Q: What is the target, and where does the binder sit on it? These are the starting sequences.

Target: MDRVQKYIENVLQPKIQGDGGWIEFDSLNGDELTVVFRGECSKCLILDRCIAWIKDEIKRDCKKNVNITAIRKKPYFQDV

Starting binder: SMSPEAKFNQHAEKIVAEAEEELRPLVRAARDRELEKVRAKGLSDAEKKKELRIFLYKLQSAVDKNNPEALEEMANS

Folding the sequences together gives this model.
């Protein structure tokens, strides 16, 4: 399994869940990383800031510069 | 007026209906196990809402992927 995928699932996911959100790996083609977000992390992390943070974390810990496309999937379950 | 658990169940039933028929018993089992765990923890209202919401993301992801192993892990957790 790709190092970036394992990093997202094992390192970033617990941190994002701590903010009340959810991330999952979708695909990586060369430097083009696609991730799925579920839920609204935006109170503490605006989507653009979250993407920038993820890019920096992957650069630091995986030694890879990625271009991130984020897919936000409904439902957001905000009424729960 | 609705409790967090009632809202959770309402959403979980929609997720059950989206699942392939063969997976529906596992989706229901995962839901029931999460409710059991949440009730046992003595959480504040805010903590309960957050945990239930995150579980709905996980449940929806497993159903979207048609992933019975993920659902089994959730039901047996």
């Amino acid at each position: 399994m790709d190092r970036v995928q394992k990093y997202i699932e094992n390192v970033l996911q617990p941190k994002i869940q701590g903010d009340g959100g959810w991330i999952e790996f979708d695909s990586l083609n060369g430097d083009e990383l696609t991730v799925v977000f579920r839920g609204e992390c935006s109170k503490c992390l605006i989507l653009d800031r979250c993407i920038a943070w993820i890019k920096d974390e992957i650069k630091r810990d995986c030694k890879k510069n990625v271009n991130i496309t984020a897919i936000r999937k409904k439902p957001y379950f905000q009424d729960v | 007026s609705m409790s967090p658990e009632a809202k959770f169940n309402q959403h979980a039933e929609k997720i059950v209906a989206e699942a392939e028929e063969e997976l529906r018993p596992l989706v229901r089992a995962a839901r029931d196990r999460e409710l059991e765990k949440v009730r046992a923890k003595g959480l504040s209202d805010a903590e309960k809402k957050k945990e239930l919401r995150i579980f709905l993301y996980k449940l929806q992801s497993a159903v979207d992927k048609n992933n019975p192993e993920a659902l089994e892990e959730m039901a047996n957790s």

A: The target is a NifU-like domain-containing protein from Bacillota, possibly just one domain of it. The site spans a patch around its Trp22, the charged strand residues Glu24 and Arg38, and a C-terminal loop carrying Pro75 and Phe77. The 77-residue minibinder meets it mainly through helix 3, with some contact from helix 1. All structures and binding outcomes here are computed predictions, not measurements.

Q: Does the binder's Asp64Asn variant bind the target less well than the starting design?

A: Yes, it is predicted to bind far less well. Asp64, on helix 3, forms a salt bridge with target Arg38, and with asparagine the binder has no reliable placement. The two side chains are similar in shape, so the loss of negative charge is the likely cause.

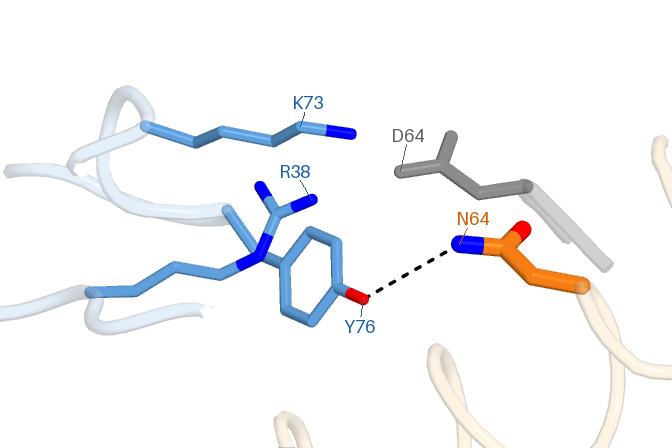
Asp64Asn is shown with the old side chain in gray, the new one in orange, and target Arg38, Lys73 and Tyr76 in blue. These views use one predicted model apiece and draw its polar contacts as dashes; some don't hold up in repeat predictions, and the text doesn't count them.

Q: Could Gln60Trp weaken the interaction?

A: Yes, it is expected to weaken it greatly. Gln60, on helix 3, rests against target Pro75. Tryptophan keeps that contact and also reaches target Lys74, but binder His11 leaves target Phe77 and binder Lys49 leaves target Val80. Accommodating the large ring may disturb the fit along the loop.

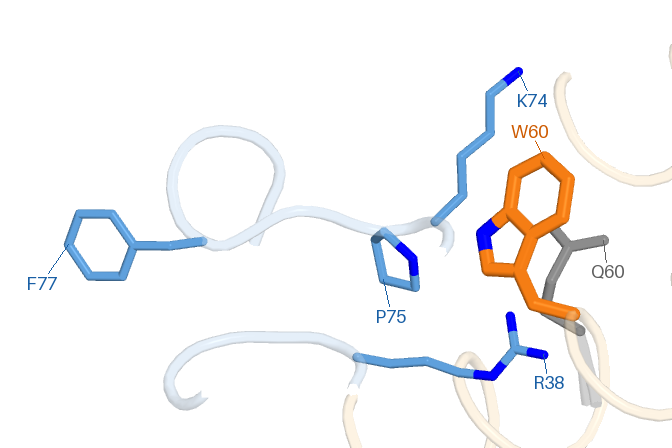
Gln60Trp is shown with target Arg38, Lys74, Pro75 and Phe77.

Q: Should I expect Ile54Thr to leave binding intact, or change it?

A: Expect a large change for the worse. Ile54, on helix 3, lies against target Gln17, Gly20 and Trp22, and threonine no longer reaches the glycine. A smaller, more polar side chain probably covers this patch less well, especially beside the tryptophan ring.

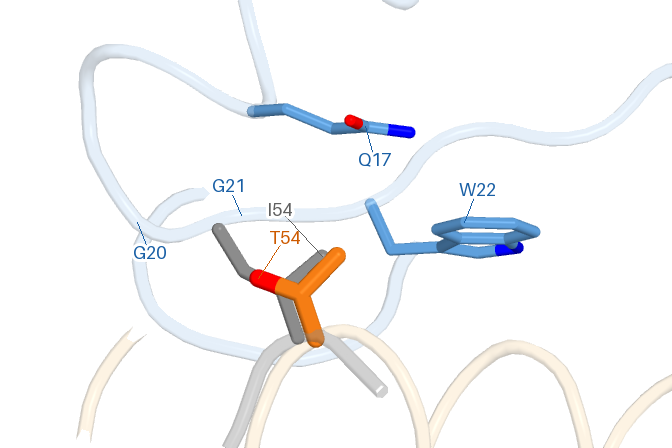
Ile54Thr is shown with target Gln17, Gly20, Gly21 and Trp22.

Q: Would swapping the current lead for the Leu56Phe variant improve our hit?

A: No, it is a predicted setback, though a milder one than those so far. Leu56, on helix 3, touches target Phe77, whereas phenylalanine meets target Pro75 and Val80. Binder His11 also loses that Phe77 contact, suggesting that the larger side chain spoils the packing around the target's ring.

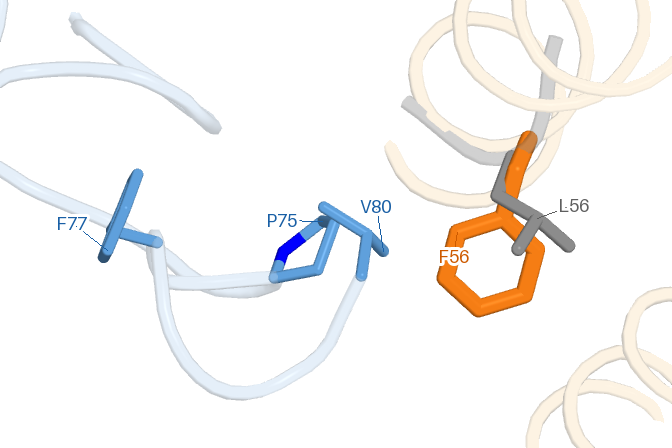
Leu56Phe is shown with target Pro75, Phe77 and Val80.

Q: Does the Lys49Met variant bind less well than the current lead?

A: No, it is modelled to bind about as well, and the starting design stays the lead. Lys49, on helix 3, touches target Val80, while methionine finds no lasting partner. Other contacts are traded: binder Glu18 gains a salt bridge to target Lys74, and binder His11 loses its hydrogen bond to target Asp79. These changes may roughly cancel.

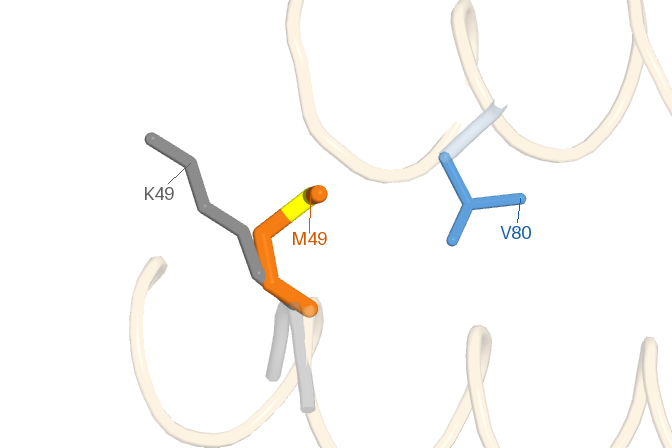
Lys49Met is shown with target Val80.

Q: Could Arg53Leu weaken the interaction?

A: Unlikely; predicted binding stays similar, and the mutation is not carried forward. Arg53, on helix 3, lies against target Phe77 and hydrogen bonds to the backbone of target Phe77, Gln78 and Val80. Leucine only touches that valine. The hydrogen bonds seem replaceable, perhaps because binder Glu18 again pairs with target Lys74.

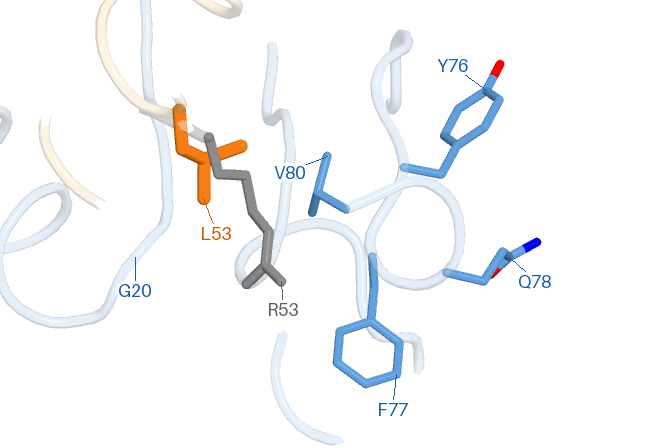
Arg53Leu is shown with target Gly20, Tyr76, Phe77, Gln78 and Val80.

Q: Should I expect Gln60Val to preserve binding, or change it?

A: Change it, and much for the worse in the prediction. Valine keeps glutamine's contact with target Pro75 and adds target Phe77, so the local contacts do not explain the drop. Since both a large and a small hydrophobic residue fare badly, glutamine's polar tip or flexible shape may matter.

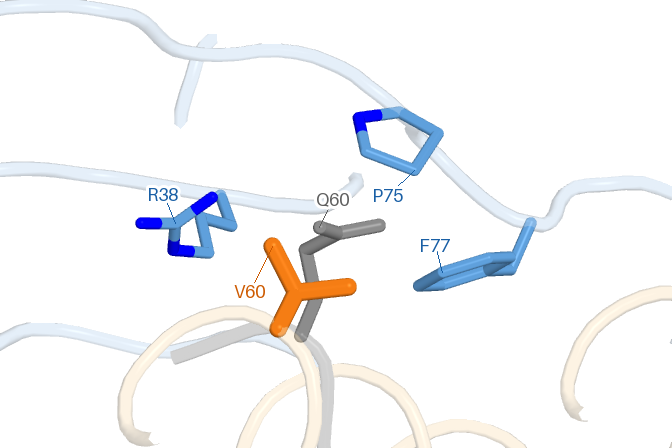
Gln60Val is shown with target Arg38, Pro75 and Phe77.

Q: Would replacing the current lead with the Arg53Glu variant be an improvement?

A: No, a major setback is predicted. Glutamate hydrogen bonds to the backbone of target Tyr76 and Phe77, but the binder shifts position and its His11 loses target Asp79. Leucine was tolerated here, so the trouble is probably the added negative charge near the target's acidic tail.

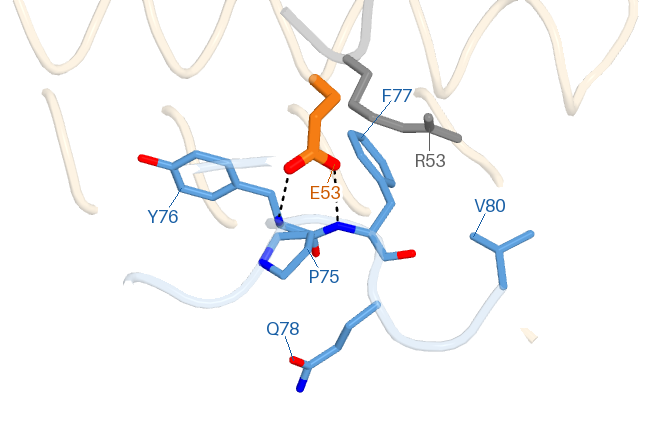
Arg53Glu is shown with target Pro75, Tyr76, Phe77, Gln78 and Val80.

Q: Does the Ile15Glu variant bind less well than the current lead?

A: Yes, computed binding is far weaker. Ile15, on helix 1, only grazes target Phe77, and glutamate just brushes target Tyr76. Farther away, binder Lys50 loses its hold on target Gly18. A charge in place of this hydrophobic residue may alter how the helices sit, which would explain a large effect from so little direct contact.

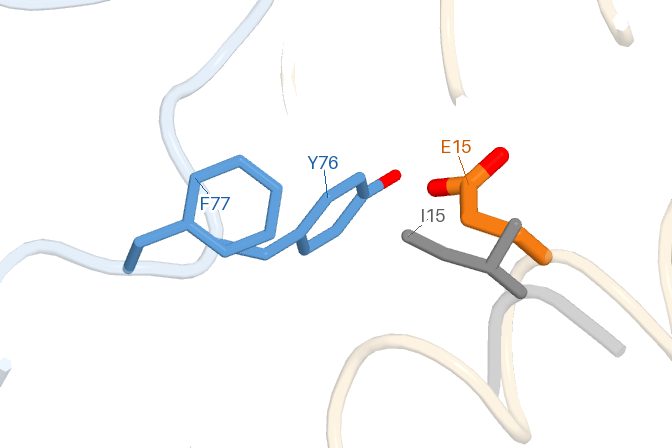
Ile15Glu is shown with target Tyr76 and Phe77.

Q: Could Gln60Tyr weaken the interaction?

A: Yes, the prediction is a severe weakening. Glutamine sits against target Pro75, but with tyrosine the binder's position is too uncertain to assign contacts. A rigid ring appears to be a poor substitute for the flexible amide, even when it carries a hydroxyl.

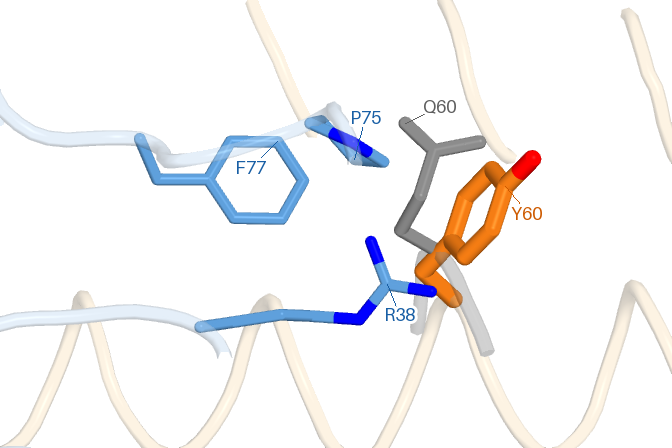
Gln60Tyr is shown with target Arg38, Pro75 and Phe77.

Q: Should I expect Ile54Lys to leave binding intact, or change it?

A: Expect much worse binding. Isoleucine covers target Gln17, Gly20 and Trp22, whereas the lysine design settles into no dependable arrangement. Lysine has ample length, so the likely problem is placing a charge where nonpolar packing is preferred.

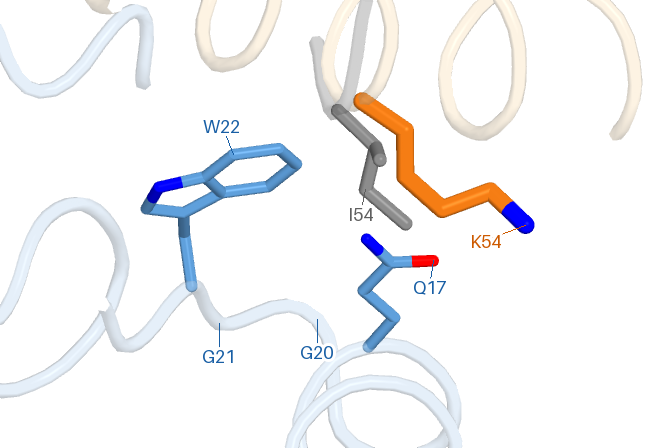
Ile54Lys is shown with target Gln17, Gly20, Gly21 and Trp22.

Q: Would swapping the current lead for the Lys7Phe variant improve our hit?

A: Yes, it is a predicted improvement, and this design becomes the current lead. Lys7, on helix 1, touches target Val80, while phenylalanine meets target Phe77. Binder Glu18 gains a salt bridge to target Lys74, binder Gln60 reaches the same lysine, and binder Tyr57 adds target Pro75. Binder His11 and Arg53 give up hydrogen bonds to target Asp79 and Phe77, respectively. A hydrophobic residue here may favor a better seating of the target's loop.

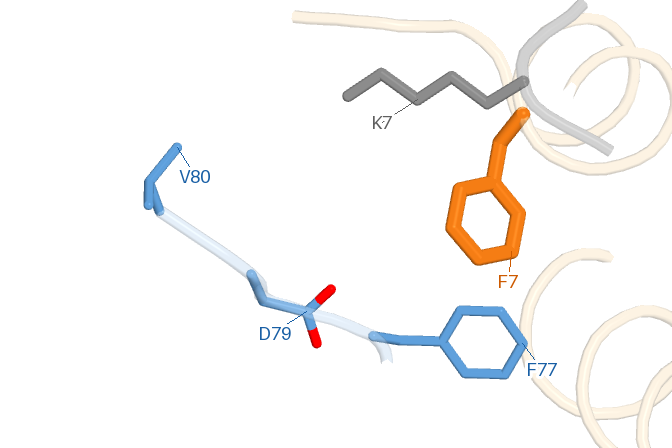
Lys7Phe is shown with target Phe77, Asp79 and Val80.

Q: With Phe7 in place, does the Ile54Ser variant bind less well than the current lead?

A: Yes, far less well according to the prediction. Serine only skims target Gln17 and Trp22, where isoleucine packs against both. Together with threonine and lysine, it suggests that this position needs hydrophobic bulk.

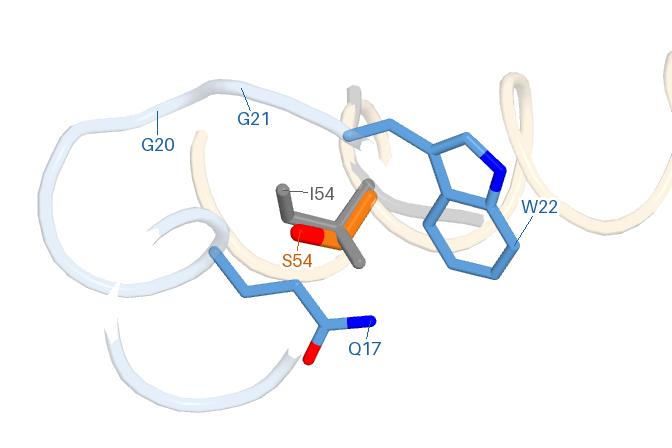
Ile54Ser is shown with target Gln17, Gly20, Gly21 and Trp22.

Q: Could Phe7Ile weaken the interaction?

A: Unlikely; it is predicted to strengthen it, and the Ile7 design becomes the current lead. Phenylalanine touches target Phe77, yet isoleucine has no consistent target contact, so the contacts do not explain the gain. An aromatic ring is evidently unnecessary. This position may act indirectly, perhaps through the binder's own packing.

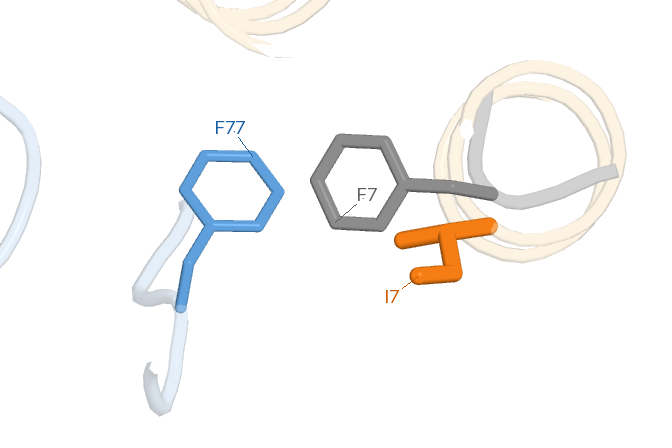
Phe7Ile is shown with target Phe77.

Q: Should I expect Gln60Glu to leave this lead's binding intact, or change it?

A: Expect a sharp change for the worse. Glutamine lies against target Lys74 and Pro75, while glutamate leaves them to form a salt bridge with target Arg38. The bridges from binder Glu18 to target Lys74 and from binder Lys49 to target Asp79 both disappear. The new charge pair seems to cost more along the loop than it earns.

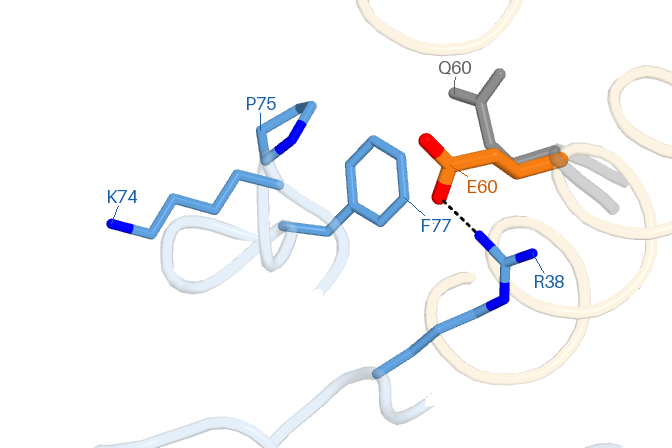
Gln60Glu is shown with target Arg38, Lys74, Pro75 and Phe77.

Q: Would Gln60Tyr improve our hit now that the current lead carries Ile7?

A: No, it is again a large predicted setback. Glutamine's contacts with target Lys74 and Pro75 give way to a complex with no trustworthy geometry. Tyrosine fares badly in both backgrounds, which points to a problem at binder position 60 itself.

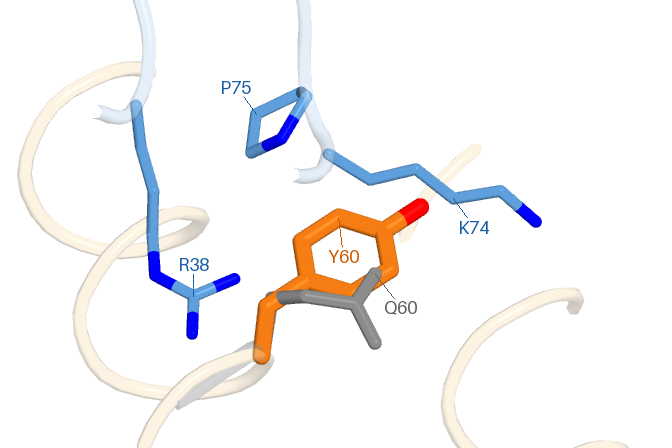
Gln60Tyr is shown with target Arg38, Lys74 and Pro75.

Q: Does the Glu18Tyr variant bind less well than the current lead?

A: Yes, modelled binding is much weaker. Binder Glu18, on helix 1, forms a salt bridge with target Lys74. Tyrosine still touches that lysine but cannot pair with its charge. Binder His11 and Arg53 also leave target Phe77, so the bridge may help hold the whole loop in place.

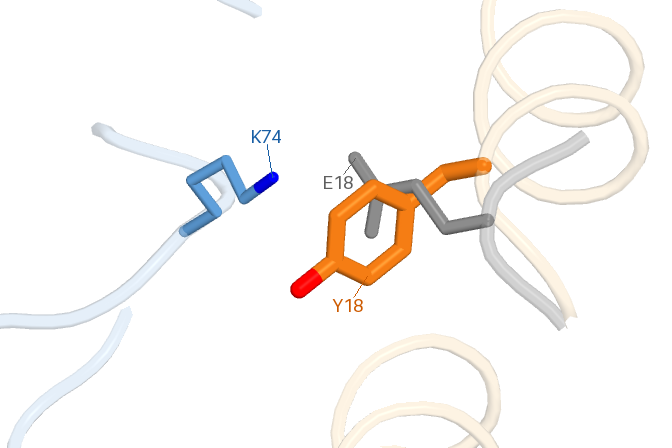
Glu18Tyr is shown with target Lys74.

Q: Which design is best overall?

A: It is the starting binder with Lys7Ile, reached through Lys7Phe and then Phe7Ile. It is predicted to bind far better than the start, with a confidently modelled interface.

Final binder: SMSPEAIFNQHAEKIVAEAEEELRPLVRAARDRELEKVRAKGLSDAEKKKELRIFLYKLQSAVDKNNPEALEEMANS

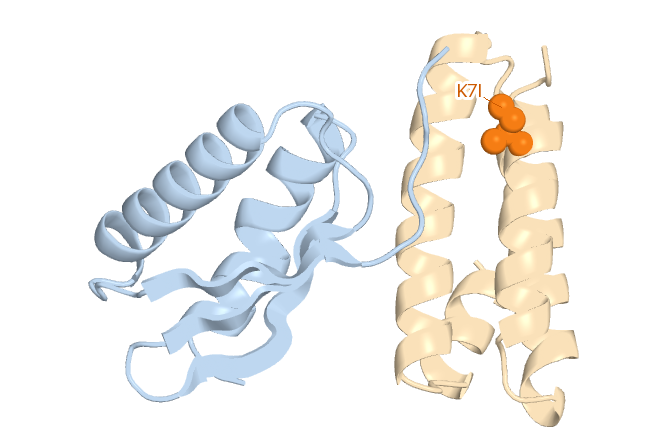
The final complex is shown with the target in pale blue, the binder in pale orange and the Lys7Ile side chain as orange spheres.

Q: What does this target want from a binder?

A: The predictions favor a nonpolar center on helix 3, with binder Ile54 against target Gln17 and Trp22, and binder Leu56 against target Phe77. Binder Tyr57 spans both target rings, though no mutation tests it. At binder position 60 they favor neutral, flexible glutamine beside target Lys74 and Pro75.

Around that center they favor matched charges, especially binder Asp64 with target Arg38 and binder Glu18 with target Lys74. Binder Ser61 and Lys65 engage target Glu24 but are also untested. Binder position 7 does better with a hydrophobic residue, isoleucine most of all among those tried. Binder positions 49 and 53 tolerate methionine and leucine, respectively, at least in the starting design.

The predictions argue against polar or charged residues at binder position 54, glutamate at 15 or 53, phenylalanine at 56, losing the acid at 18 or 64, and every replacement tried for Gln60, even those that add a contact.